Mutating an antibody Fv against a bacterial CRM domain-containing protein

The target, a bacterial CRM domain-containing protein or one domain of it: MTGKQKRFLRALASTMPAVVMIGKGGLEDAVIDSARAAITARELIKVKVLNNAPVDPEETFEELADMLGAELVQVIGHNGVLYKAKKDPKIILPR

The starting antibody Fv: VH: QITLKESGPTLVKPTQTLTLTCTVSGFSLTIRNIHWIRQPPGKALEWLGVIRHDGSTDYNAAFMSRLTITKDNSKNQVVLTMNNMDPVDTATYYCARSAQSSRYFSYWGQGTLVTVSS VL: DIQMTQSPSSLSASVGDRVTITCKASQDIDISLAWYQQKPGKAPKLLIYDADQRRTGVPDRFSGSGYGTDFTFTISSLQPEDIATYFCQQADELPLTFGQGTKLEIK

Antibody residues carry H: or L: for the heavy or light chain and are numbered sequentially along each; target residues have no prefix. The site has a basic patch around K6 and R10, facing the light chain, and an acidic helix bearing E58, E59, E62, E63 and D66, mostly facing the heavy chain. Every structure and binding effect here is a model's prediction, with nothing measured.

Step 1 pairs L:Y49T with L:D52Y. Framework residue L:Y49 grazes Q74 and V75, while L:D52 in CDR-L2 forms a salt bridge with R7. In the modelled complex, the variant binds less favorably than the start. Neither new residue keeps a steady contact, and the antibody shifts. The missing bridge may matter, but the two mutations cannot be judged separately.

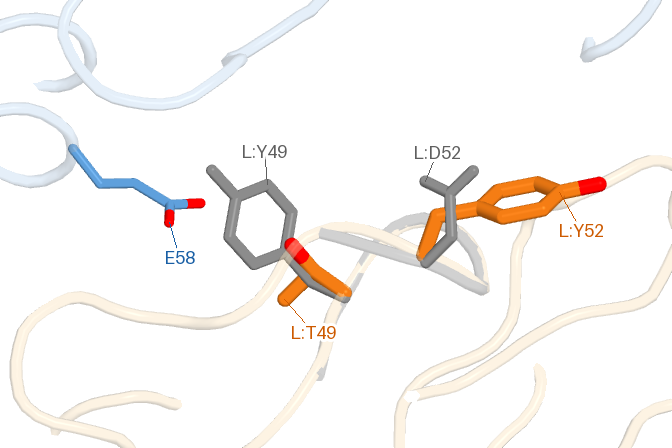
L:D52Y and L:Y49T with target E58, the old binder laid onto the new pose (old side chains gray, new orange, target blue). These views use one predicted model apiece and draw its polar contacts as dashes; the description keeps to bonds found in a majority of the models.

Step 2 makes H:Y107E in CDR-H3 and L:R54K in CDR-L2. The tyrosine brushes D56 and E58, and the arginine V75. The variant is predicted to bind less tightly than the start. Neither replacement engages the target, and H:R97 loses its bridge to E62. A glutamate may be unwelcome near this acidic surface.

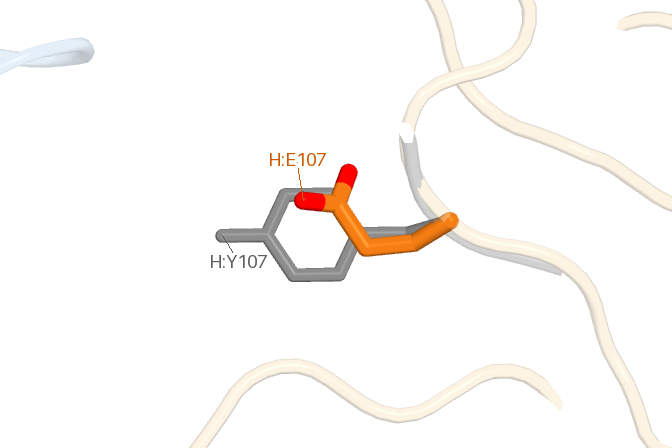
H:Y107E, with the old binder overlaid on the new pose and no target residue near enough to draw.

Step 3 combines H:R97T and L:I31P. H:R97 in CDR-H3 bridges E59 and E62, and L:I31 in CDR-L1 rests against G3. Predicted affinity falls far below that of the start. No reliable pose emerges, so lost charge pairing and a loop distorted by proline are only guesses.

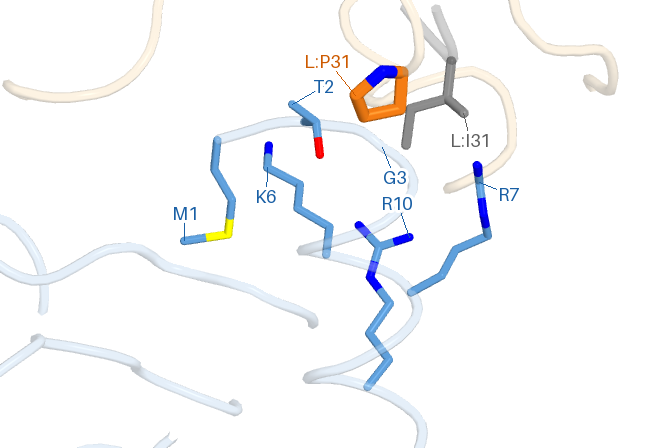
L:I31P with target M1, T2, G3, K6, R7 and R10.

Step 4 makes L:Q53D in CDR-L2, where glutamine lies against R10 and hydrogen-bonds to Q74. Computed binding surpasses that of the start, and this becomes the best design so far. The aspartate bridges both K6 and R10, and the pose shifts, bringing H:I31 onto M67. A negative charge placed within the basic patch apparently outweighs the bridges lost by L:D50, L:D52 and L:R55.

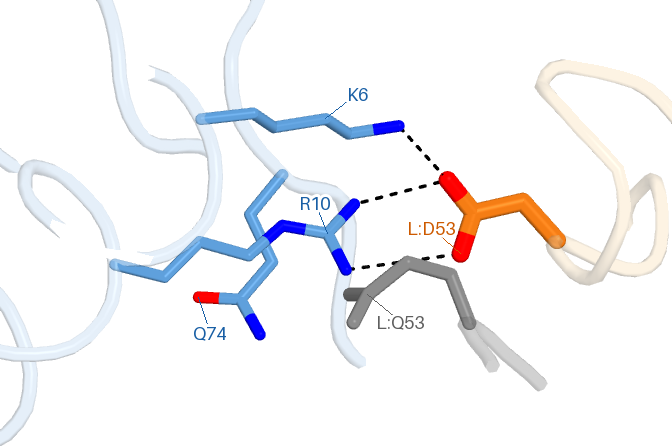
L:Q53D with target K6, R10 and Q74.

Step 5 tries H:R97H, replacing an arginine that now bridges E59. Modelled binding is less favorable than for the best design so far. Histidine finds no steady partner, and H:R32 also lets go of E59. Being shorter and mostly uncharged, histidine probably cannot hold the acidic helix as arginine does.

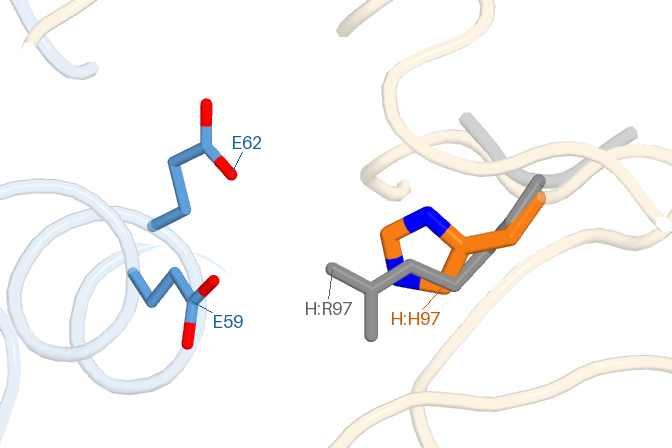
H:R97H with target E59 and E62.

Step 6 makes H:I31L in CDR-H1, where isoleucine contacts M67. The variant is predicted to bind more tightly than the best design so far, and the mutation is kept. Leucine lies against E63, D66 and M67, although H:Q100 loses a hydrogen bond to the D66 backbone. Branching farther from the main chain seems to fit the helix surface better.

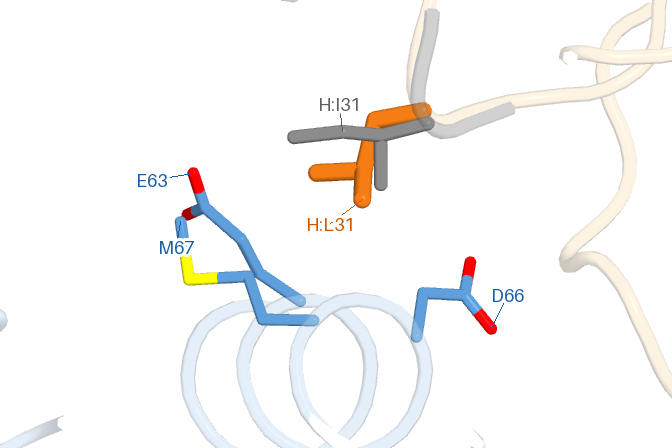
H:I31L with target E63, D66 and M67.

Step 7 pairs H:A99K in CDR-H3 with L:R55V in CDR-L2. The alanine sits against E62, and the arginine skims E58. Expected affinity drops far below that of the best design so far. Lysine bridges E58 and E62, but valine holds nothing and H:L31 leaves D66 and M67. New salt bridges may not repay lost packing, though either mutation could be responsible.

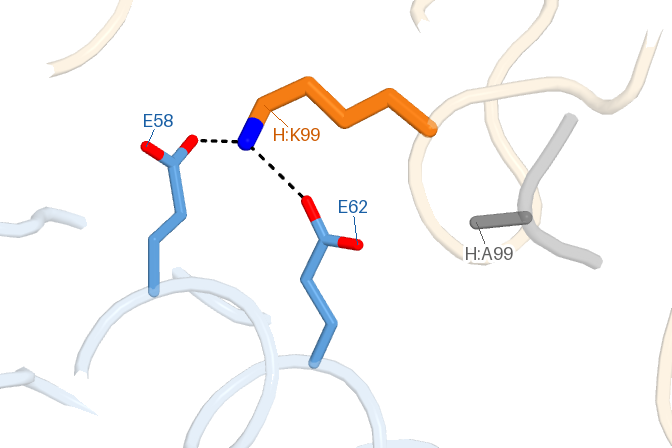
H:A99K with target E58 and E62, the old binder overlaid on the new pose.

Step 8 combines H:R32K in CDR-H1 and H:S101K in CDR-H3. The arginine bridges E59 and D66 and leans on E63; the serine just reaches D66, A70 and E71. Predicted binding surpasses that of the best design so far, and both mutations are carried forward. H:K32 bridges E62 and D66, H:K101 lies along A70 and E71, and H:Q100 regains its bond to the D66 backbone. The rearranged bridges, the added packing or both could explain the gain.

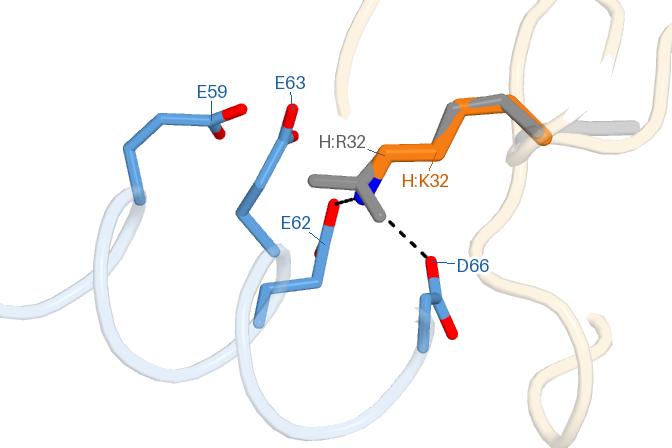
H:R32K with target E59, E62, E63 and D66.

Step 9 tries H:L31A, where leucine now covers D66 and M67. In the model, the variant binds less favorably than the best design so far. Alanine only grazes D66, and H:Q100 and H:K101 lose some contact. As in step 6, leucine's reach appears useful.

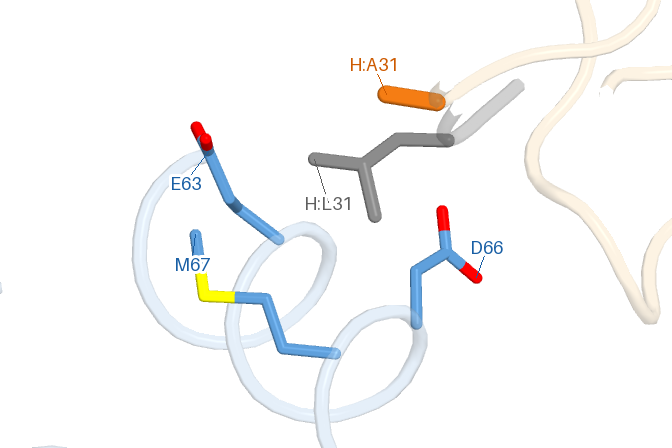
H:L31A with target E63, D66 and M67.

Step 10 makes L:I31R, replacing the isoleucine against G3. The variant is expected to bind far less tightly than the best design so far. Arginine lands near R10, and L:D53 loses its bridge to K6. Repulsion between positive charges is the likely cause.

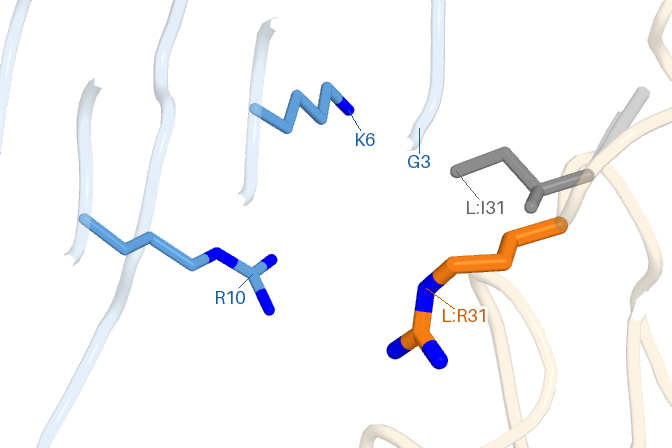
L:I31R with target G3, K6 and R10.

Step 11 pairs H:R97K with L:D30L. The arginine bridges E59 and E62, while L:D30 in CDR-L1 touches T2 and hydrogen-bonds to the G3 backbone. Computed affinity goes down sharply from the best design so far. Lysine retains only E62, and leucine, whose side chain cannot hydrogen-bond, merely brushes T2. Both losses plausibly contribute.

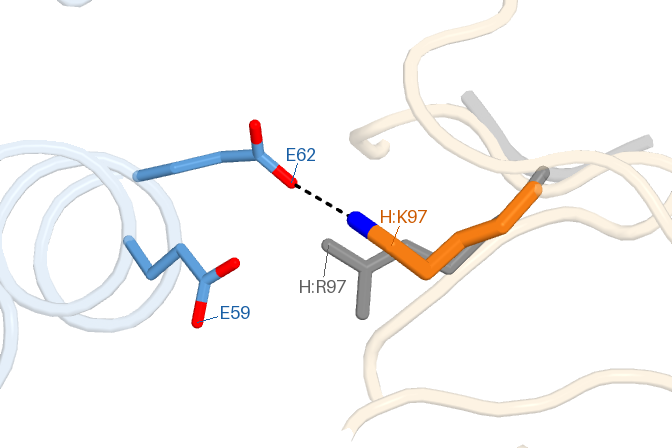
H:R97K with target E59 and E62.

Step 12 makes H:Q100Y in CDR-H3. Glutamine nestles against D66, hydrogen-bonding to it through both its own backbone and its side chain. Predicted binding trails that of the best design so far. Tyrosine keeps the bond from its backbone and contacts D66 and G69, but the side-chain bond disappears and H:K101 leaves A70. Bulk seems a poor trade for that bond.

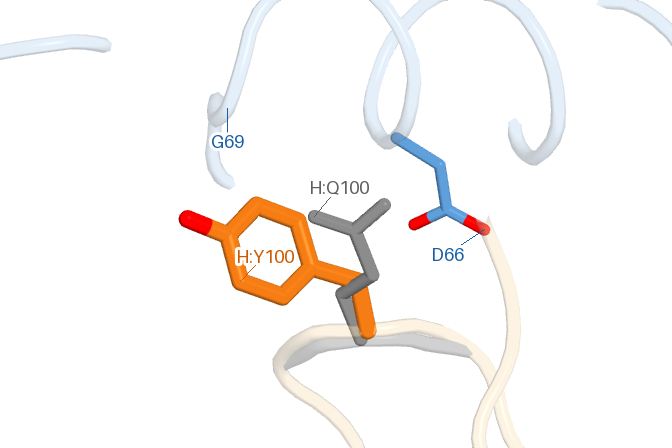
H:Q100Y with target D66 and G69.

Step 13 tries H:K32N, replacing the lysine that bridges E62 and D66. Modelled binding is far less favorable than for the best design so far. Asparagine offers only a hydrogen bond to D66, and H:R97 loses its bridge to E59. Arginine and lysine both form bridges here, suggesting that positive charge matters.

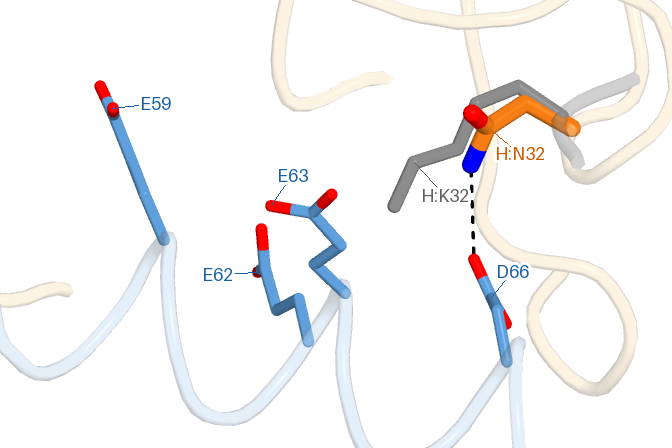
H:K32N with target E59, E62, E63 and D66.

Step 14 makes H:K101V, where lysine stretches along A70 and E71. The variant is predicted to bind less tightly than the best design so far. Valine contacts only E71, probably because it is too short to cover both, although charge may also play a part.

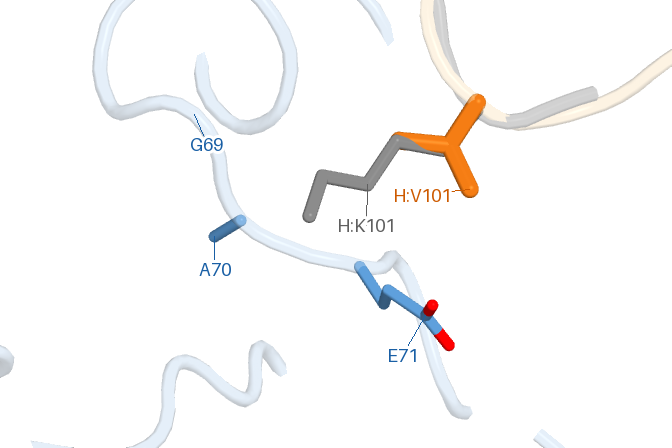
H:K101V with target G69, A70 and E71.

Step 15 tries L:D30H, changing the aspartate that meets T2 and the G3 backbone. Expected affinity falls far below that of the best design so far. Histidine settles against G3 and K4 without the hydrogen bond, and heavy-chain contacts with E59, E62 and M67 are lost. Aspartate may suit the exposed backbone amides at the start of this helix, helping to seat the whole Fv.

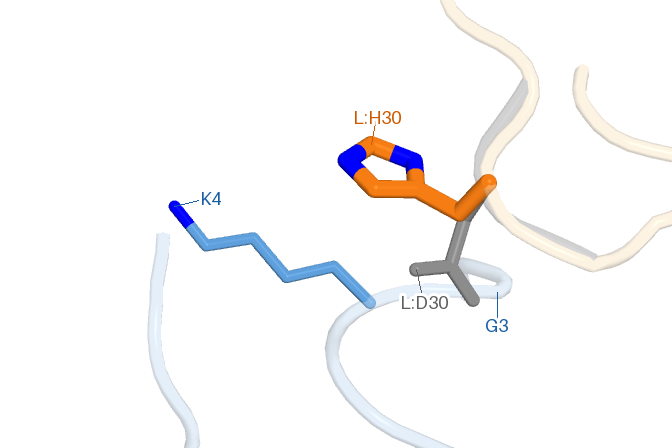
L:D30H with target G3 and K4, the old binder overlaid on the new pose.

Step 16 combines L:D30W and L:R55Y, replacing that same aspartate at T2 and G3 and the arginine skimming E58. Computed binding lags far behind that of the best design so far. Tryptophan lies on G3 and K4 and tyrosine on E58, while heavy-chain contacts with E59 and M67 are lost. The resemblance to step 15 points to L:D30W, without clearing L:R55Y.

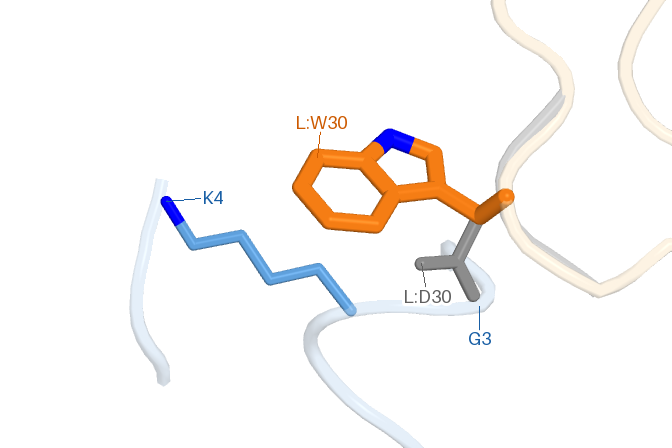
L:D30W with target G3 and K4, the old binder overlaid on the new pose.

Step 17 makes H:A99P, where alanine sits against E62. In the modelled complex, the variant binds about as favorably as the best design so far, so alanine stays. Proline lightly touches E62 and D66. The bridges from H:K32 to E62 and H:R97 to E59 disappear, perhaps offset by a new one from L:R55 to E62.

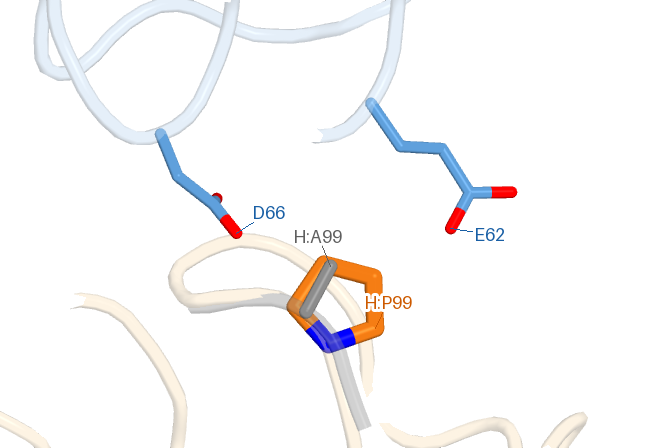
H:A99P with target E62 and D66.

The best design overall comes from step 8 and carries L:Q53D, H:I31L, H:R32K and H:S101K. It is predicted to bind far better than the start, with a confidently modelled interface.

Its sequence: VH: QITLKESGPTLVKPTQTLTLTCTVSGFSLTLKNIHWIRQPPGKALEWLGVIRHDGSTDYNAAFMSRLTITKDNSKNQVVLTMNNMDPVDTATYYCARSAQKSRYFSYWGQGTLVTVSS VL: DIQMTQSPSSLSASVGDRVTITCKASQDIDISLAWYQQKPGKAPKLLIYDADDRRTGVPDRFSGSGYGTDFTFTISSLQPEDIATYFCQQADELPLTFGQGTKLEIK

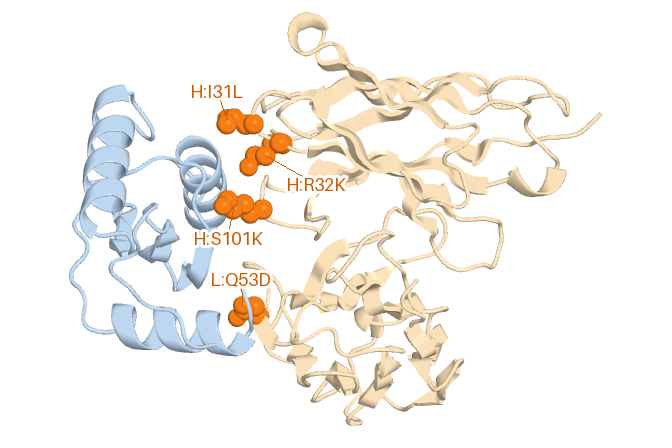
The whole final complex, with the target pale blue, the binder pale orange and side chains that differ from the start as orange spheres.

Along the acidic helix, the predictions favor long, positive side chains: H:K32 for E62 and D66, and H:R97 for E59 and E62. Around them, they favor H:L31 against D66 and M67, H:Q100 hydrogen-bonding to D66, and H:K101 reaching A70 and E71. H:A99 tolerates proline. At the basic end they favor aspartates, with L:D30 at the G3 backbone, L:D50 at K6 and L:D53 at K6 and R10, alongside the nonpolar L:I31 on G3.

The predictions argue against replacing L:I31 with a positive residue beside R10, putting bulky side chains in place of L:D30, removing the charge of H:K32 or H:R97, and shortening H:L31 or H:K101. They also suggest judging each new contact by what happens across the whole interface, since a gain on one chain can come with losses on the other.